# Antibody Fv design against a Bacteroidota response regulatory domain

The target was a response regulatory domain-containing protein from Bacteroidota, possibly a single domain of it.

Target sequence: MLSPLRILVAEDEDTNYLYLSALLTRFNHSVFRAVNGKEAVDFIRETDDVDLVLMDIKMPVLNGYDALKLIKKLKPYLPVVAQTAYALSDDEQNIRAAGFDGYIAKPIMKNQLVNIIDSIHKH

Starting Fv: VH: EVQLQQPGPVLVKPGASVRMSCKASGYTFTRHQMNWVKQSHGKSLEWIGIINPRNGDTKYNQKFKGKATLTVDTSSSTAYMELNSLTSEDSAVYYCTRTASEYSSALGMDYWGQGTSVTVSS VL: DVVLTQTPLSLPVNIGDQASISCKSTKSLLDSDGDSLLDWYLQKPGQSPQLLIYLARYNRSGVPDRFSGSGSGTDFTLKISRVEAEDLGVYYCFQFGNGYTFGSGTKLEIK

The two are predicted to dock like this:
Amino acid sequence: MLSPLRILVAEDEDTNYLYLSALLTRFNHSVFRAVNGKEAVDFIRETDDVDLVLMDIKMPVLNGYDALKLIKKLKPYLPVVAQTAYALSDDEQNIRAAGFDGYIAKPIMKNQLVNIIDSIHKH
Amino acid sequence: EVQLQQPGPVLVKPGASVRMSCKASGYTFTRHQMNWVKQSHGKSLEWIGIINPRNGDTKYNQKFKGKATLTVDTSSSTAYMELNSLTSEDSAVYYCTRTASEYSSALGMDYWGQGTSVTVSS
Amino acid sequence: DVVLTQTPLSLPVNIGDQASISCKSTKSLLDSDGDSLLDWYLQKPGQSPQLLIYLARYNRSGVPDRFSGSGSGTDFTLKISRVEAEDLGVYYCFQFGNGYTFGSGTKLEIK
């Protein structure tokens, strides 16, 4: 039994967003988009009922690290999962030190996406 | 759409009290703290105090302790400010404004009411 | 108590000019994250104040890029790269690092 979530996807590349949106919608999640970190912060400011943010680290205007800091100031308990192009050990350490609640490497696989969402919200 | 609706101008006598409302809509009332701000004739702005609608906790500018009382009614999503023992120095426009953050003043007071003008006539 | 001193108190400009407004705090406004706990507000004639800049340097949604905030700790600047008619009004800095204090305001007006 799936628990539908309201998920903000912060992703500036249309092809990446369309893939994530199609995948998340297929699992009955509601998906919203921000095309940069500033839009992500603005959306969280205006929308109280978001369950999860999937945040691309590398974005224009306001990068994912700065966006995370501002979102956590707005809603400290809102889970924010990082998306990155490569799963290098240095990237993982920086991601955890910044305060992301989780991490997923591109290309995002169906089972990994399901697993990270379940691990963050089922506990 | 976030809105903070305040009543129009009021005329009151010295020594009286006035209670003004701030009706919130377009957001979850209990997830944003409410500030009150005084604007005296001319242009100065003074922060009066803040109330947490979740539990009713308040903090006041020391200048307004004993003068202003902040309350909320969560069932109607309305914040209130009462000013007592009015004098001509209390004649001003009073704004309500919410914090963006649930737990701190970070990211600003992002939505403001249109203000209530209070005139205390001798 | 923290005092915010704004200069100038009145700033006459022509449309298209650059404008620069200063706010100086008697105490440091830095938090543990390295952010300065200072906002900028604009009050246009006949309107309520509106948030422009938060944490000294981040633009609120809908605020054009010609507005920028800078400075850290005690000394802060708001710049407008090309003034437009809609930018006229009174600008206030506001601090929440130690108590809650507005600056006295800077009126941006046409020469």

The site combined charged helical residues of the target (K38, D42, R45, E46, K69, K73) with hydrophobic V41, L70 and L74, plus loop residues D48, L62, K75, P76 and Y77. All structures and outcomes here are predictions from a structural model, unverified by experiment. Numbering is sequential along each chain, and "the template" means the best design so far.

## 1. Heavy Y111K and light Y58R

Heavy Y111 (CDR-H3) hydrogen-bonded to target E46, while light Y58 (CDR-L2) hydrogen-bonded to K69 and rested on L70. With Y111K and Y58R, predicted affinity worsened sharply. No reliable pose emerged. Both rings were gone, and the arginine may have repelled target K69.

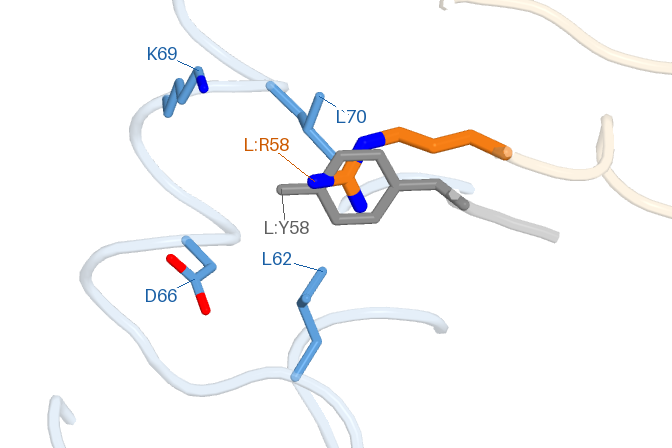
Light Y58R near target L62, D66, K69 and L70, with the old side chain gray, the new one orange and target residues blue. These views use one predicted model apiece and draw its polar contacts as dashes; a bond that most other predictions lack is treated as absent in the text.

## 2. Heavy S101D and heavy L107W

In CDR-H3, heavy S101 hydrogen-bonded to the backbone of target K73 and touched L74. Heavy L107 lay against L70, K73 and L74, its backbone bonding to R45. The S101D/L107W candidate was modelled as a weaker binder. The aspartate only grazed the target, the tryptophan kept just L74, and heavy D110 lost its salt bridge to R45. The loop probably fitted less snugly.

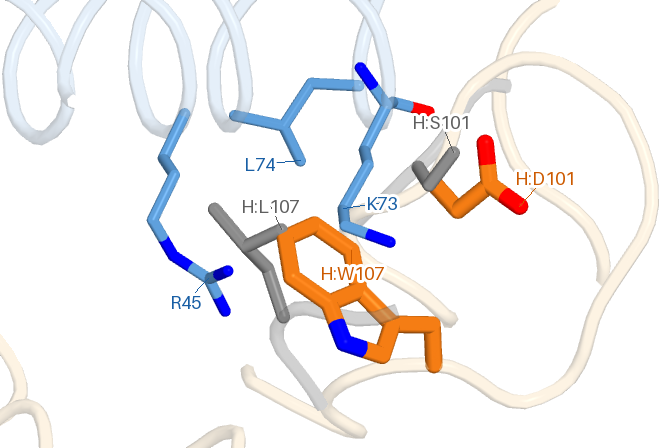
Heavy L107W and S101D near target R45, K73 and L74, with the old binder laid onto the new pose.

## 3. Heavy R31Y and light N59S

Heavy R31 (CDR-H1) bonded to the backbone of target D48 but sat near positively charged K75. Light N59 (CDR-L2) brushed K38. Together, R31Y and N59S strengthened the predicted interaction and entered the template. The tyrosine lay against D48, and the serine's backbone hydrogen-bonded to K38. Either that bond or relief of charge repulsion could have helped.

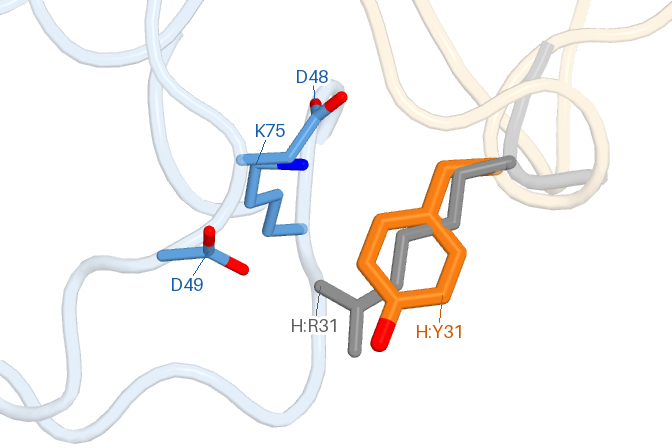
Heavy R31Y beside target D48, D49 and K75.

## 4. Heavy T28K and light L55D

Heavy T28 (CDR-H1) hydrogen-bonded to target D48, and light L55 (CDR-L2) leaned on K73. With T28K and L55D, the binder was predicted to underperform the template badly. The lysine formed a salt bridge with target D49 and the aspartate with K73, but heavy S101 and A106 lost their packing. The new charge pairs apparently could not replace close nonpolar contact.

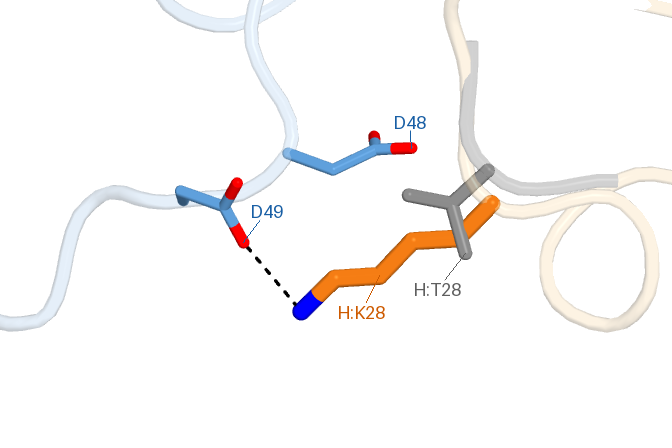
Heavy T28K beside target D48 and D49.

## 5. Heavy S101E and light Y58L

Heavy S101 bonded to the backbone of target K73 and L74, while light Y58 contacted L62, L70 and K69. Following S101E and Y58L, the target was expected to be bound far more weakly. The pose shifted, and both new side chains made only glancing contact. Leucine cannot supply tyrosine's hydrogen bond, and glutamate may have suited the backbone site poorly.

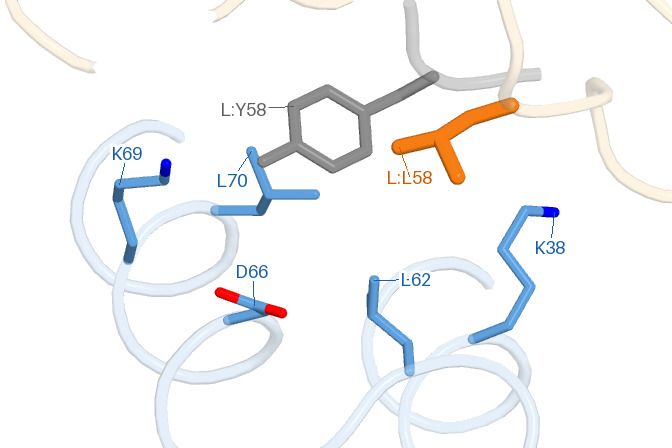
Light Y58L near target K38, L62, D66, K69 and L70.

## 6. Heavy Y27K

Heavy Y27 (CDR-H1) scarcely reached target D48. Introducing Y27K left predicted affinity about the same, and it was not kept. The lysine found no steady partner, suggesting a peripheral position.

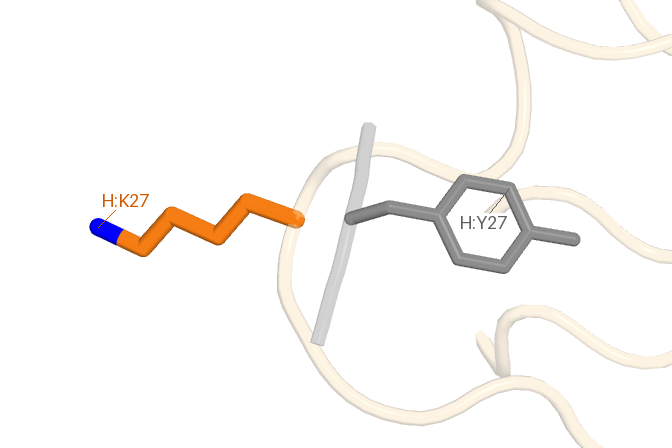
Heavy Y27K, with the old binder laid onto the new pose and no target residue close enough to draw.

## 7. Heavy L107Y

Heavy L107 sat against target L70, K73 and L74. With L107Y alone, predicted affinity dropped steeply. The model could not place the binder reliably, perhaps because this version of the loop could not accommodate the ring.

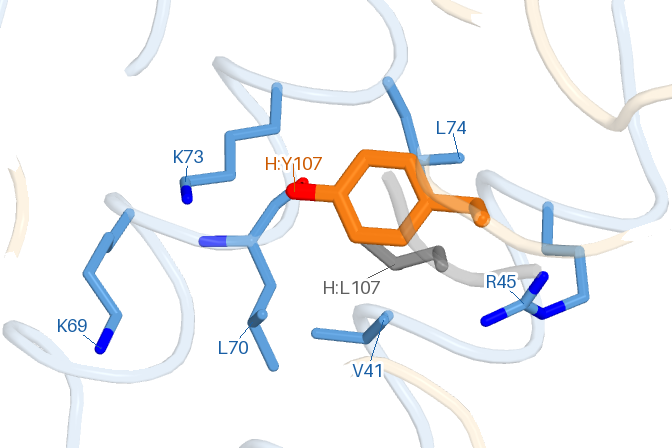
Heavy L107Y among target V41, R45, K69, L70, K73 and L74.

## 8. Heavy M109P

Heavy M109 (CDR-H3) had no steady target contact. The M109P candidate appeared a stronger binder in the model and became the template. Proline made no steady contact either, but heavy E102 gained a backbone hydrogen bond with target L74 and packing against K75, while CDR-H1 loosened from D48. Proline restricts the backbone and may have held CDR-H3 in a favorable shape.

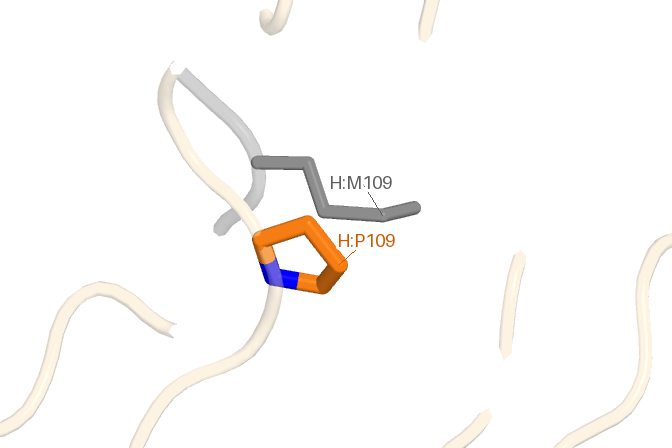
Heavy M109P, with no target residue close enough to draw.

## 9. Heavy S101Y and light D31W

Heavy S101 bonded to the backbone of target K73, and light D31 (CDR-L1) paired with its charge. S101Y with D31W greatly weakened the predicted interaction. The tyrosine reached target P76 and Y77, while the tryptophan hardly met K73. Losing both polar holds on that lysine probably outweighed the new packing.

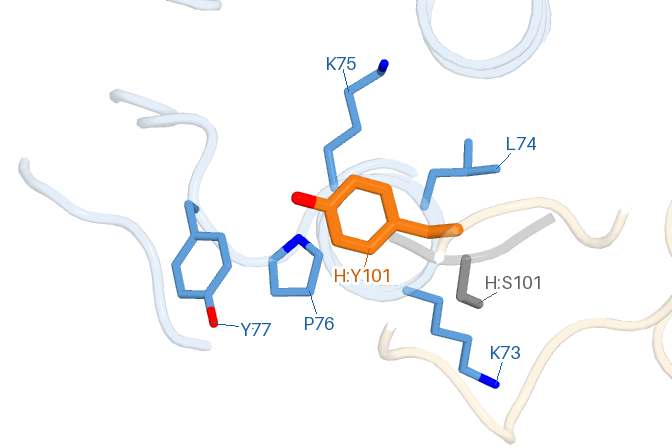
Heavy S101Y near target K73, L74, K75, P76 and Y77.

## 10. Heavy L107P and light D33F

Heavy L107 touched target K73 and L74. Light D33 (CDR-L1) touched K69 and formed a salt bridge with K73. Carrying L107P and D33F, the binder fell far short of the template in the prediction. No dependable pose was found. Proline may have distorted CDR-H3, though the phenylalanine's share could not be separated.

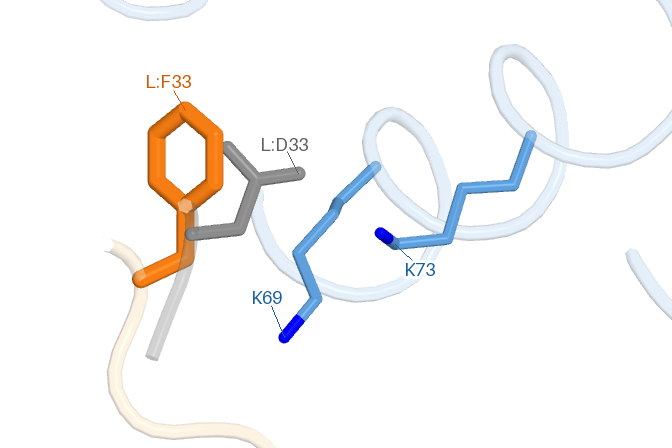
Light D33F near target K69 and K73, with the variant laid onto the earlier design's pose.

## 11. Heavy A100V and heavy L107Y

Heavy A100 (CDR-H3) only skimmed target R45 and L74, while heavy L107 rested on K73 and L74. After A100V and L107Y, the target was expected to be bound about as well as before, and the template stayed. Valine packed against R45 and L74, and tyrosine kept leucine's contacts while bonding to the L70 backbone. Heavy S101 and D110, however, lost their polar contacts. Unlike in candidate 7, tyrosine was tolerated, possibly because of A100V, the inherited M109P, or both.

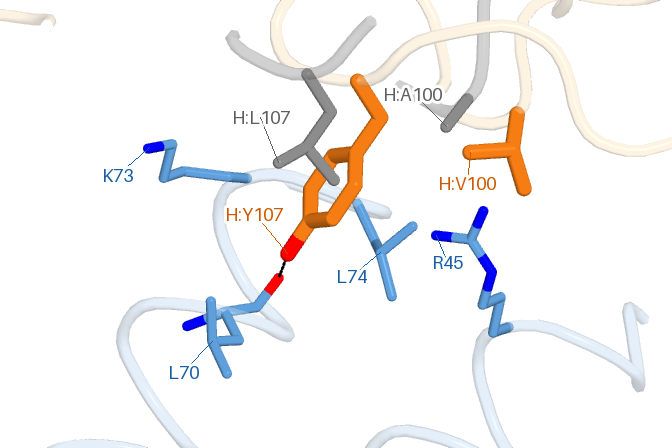
Heavy L107Y and A100V near target R45, L70, K73 and L74.

## 12. Heavy S101K and heavy E102I

Heavy S101 bonded to the target K73 backbone. Heavy E102 shared a backbone hydrogen bond with L74 and a salt bridge with K75. Introducing S101K and E102I severely compromised predicted affinity. The lysine retained serine's bond, but the isoleucine lost steady contact, and heavy Y103 left target Y77. Losing the glutamate anchor or adding positive charge beside target lysines could explain this.

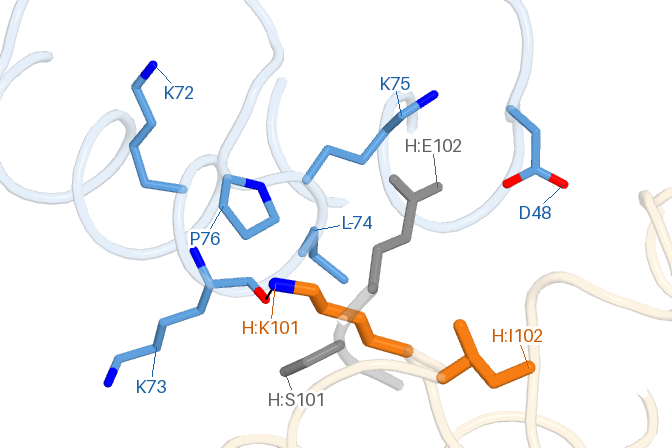
Heavy S101K and E102I near target D48, K72, K73, L74, K75 and P76.

## 13. Heavy Y27K and light D33K

Heavy Y27 brushed target D48, while light D33 touched K69 and paired with K73. With Y27K and D33K, predicted affinity improved, and both joined the template. Neither lysine held a steady contact and a salt bridge was lost, so the contacts did not explain the gain. Y27K had been neutral alone, which hints at D33K, but that was on an earlier template.

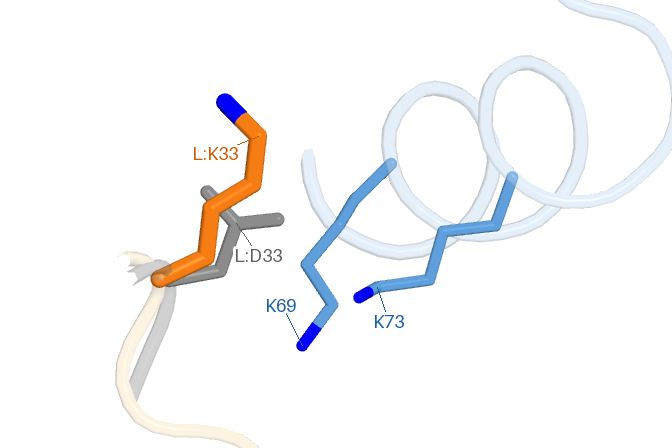
Light D33K near target K69 and K73.

## 14. Heavy S104F and light Y54D

Heavy S104 (CDR-H3) grazed target K73, and light Y54, a framework residue, lay against L70. The S104F/Y54D candidate was modelled as a much weaker binder. Its pose was unresolved. Aspartate would be a poor partner for leucine, and phenylalanine may have crowded the loop.

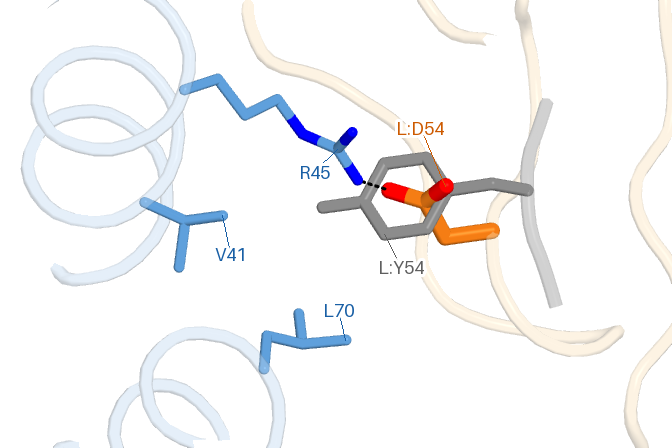
Light Y54D near target V41, R45 and L70.

## 15. Light D31R and light Y54W

Light D31 formed a salt bridge with target K73, and light Y54 covered L70. D31R with Y54W weakened the predicted interaction drastically. Again there was no trustworthy pose. Arginine probably repelled K73, and tryptophan may not have fitted in tyrosine's place.

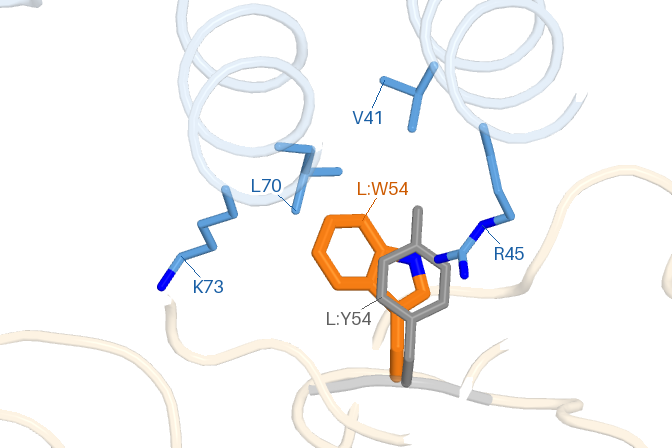
Light Y54W near target V41, R45, L70 and K73, with the variant laid onto the earlier design's pose.

## The resulting design

Candidate 13 was the best overall, carrying heavy Y27K, R31Y and M109P with light D33K and N59S. It was predicted to bind far better than the starting Fv, with a confidently modelled interface.

Final Fv: VH: EVQLQQPGPVLVKPGASVRMSCKASGKTFTYHQMNWVKQSHGKSLEWIGIINPRNGDTKYNQKFKGKATLTVDTSSSTAYMELNSLTSEDSAVYYCTRTASEYSSALGPDYWGQGTSVTVSS VL: DVVLTQTPLSLPVNIGDQASISCKSTKSLLDSKGDSLLDWYLQKPGQSPQLLIYLARYSRSGVPDRFSGSGSGTDFTLKISRVEAEDLGVYYCFQFGNGYTFGSGTKLEIK

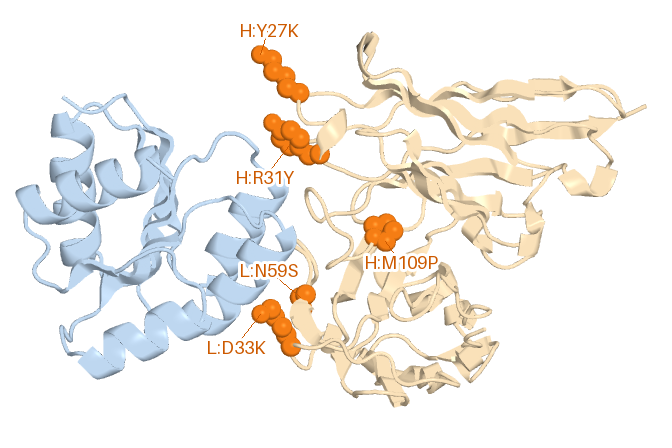
The final complex, with the target pale blue, the binder pale orange and side chains that differ from the start as orange spheres.

## What the target wants

The predictions favored surrounding target K73, with acidic light D31 and D35 at its charge, nonpolar light L55 and heavy A106 and L107 alongside, and small, polar heavy S101 at its backbone. They also favored tyrosines at light 54 and 58 over target L70, heavy E102 at L74 and K75, heavy Y103 against Y77, and acidic heavy D110 opposite R45. The retained changes lay at the edges or out of contact, including proline at heavy 109.

The predictions argued against enlarging heavy S101, replacing light D31, Y54 or Y58, and trading packing for salt bridges, although all of this evidence came from paired substitutions. Leucine was the safest choice at heavy 107, where tyrosine was tolerated only alongside other CDR-H3 changes.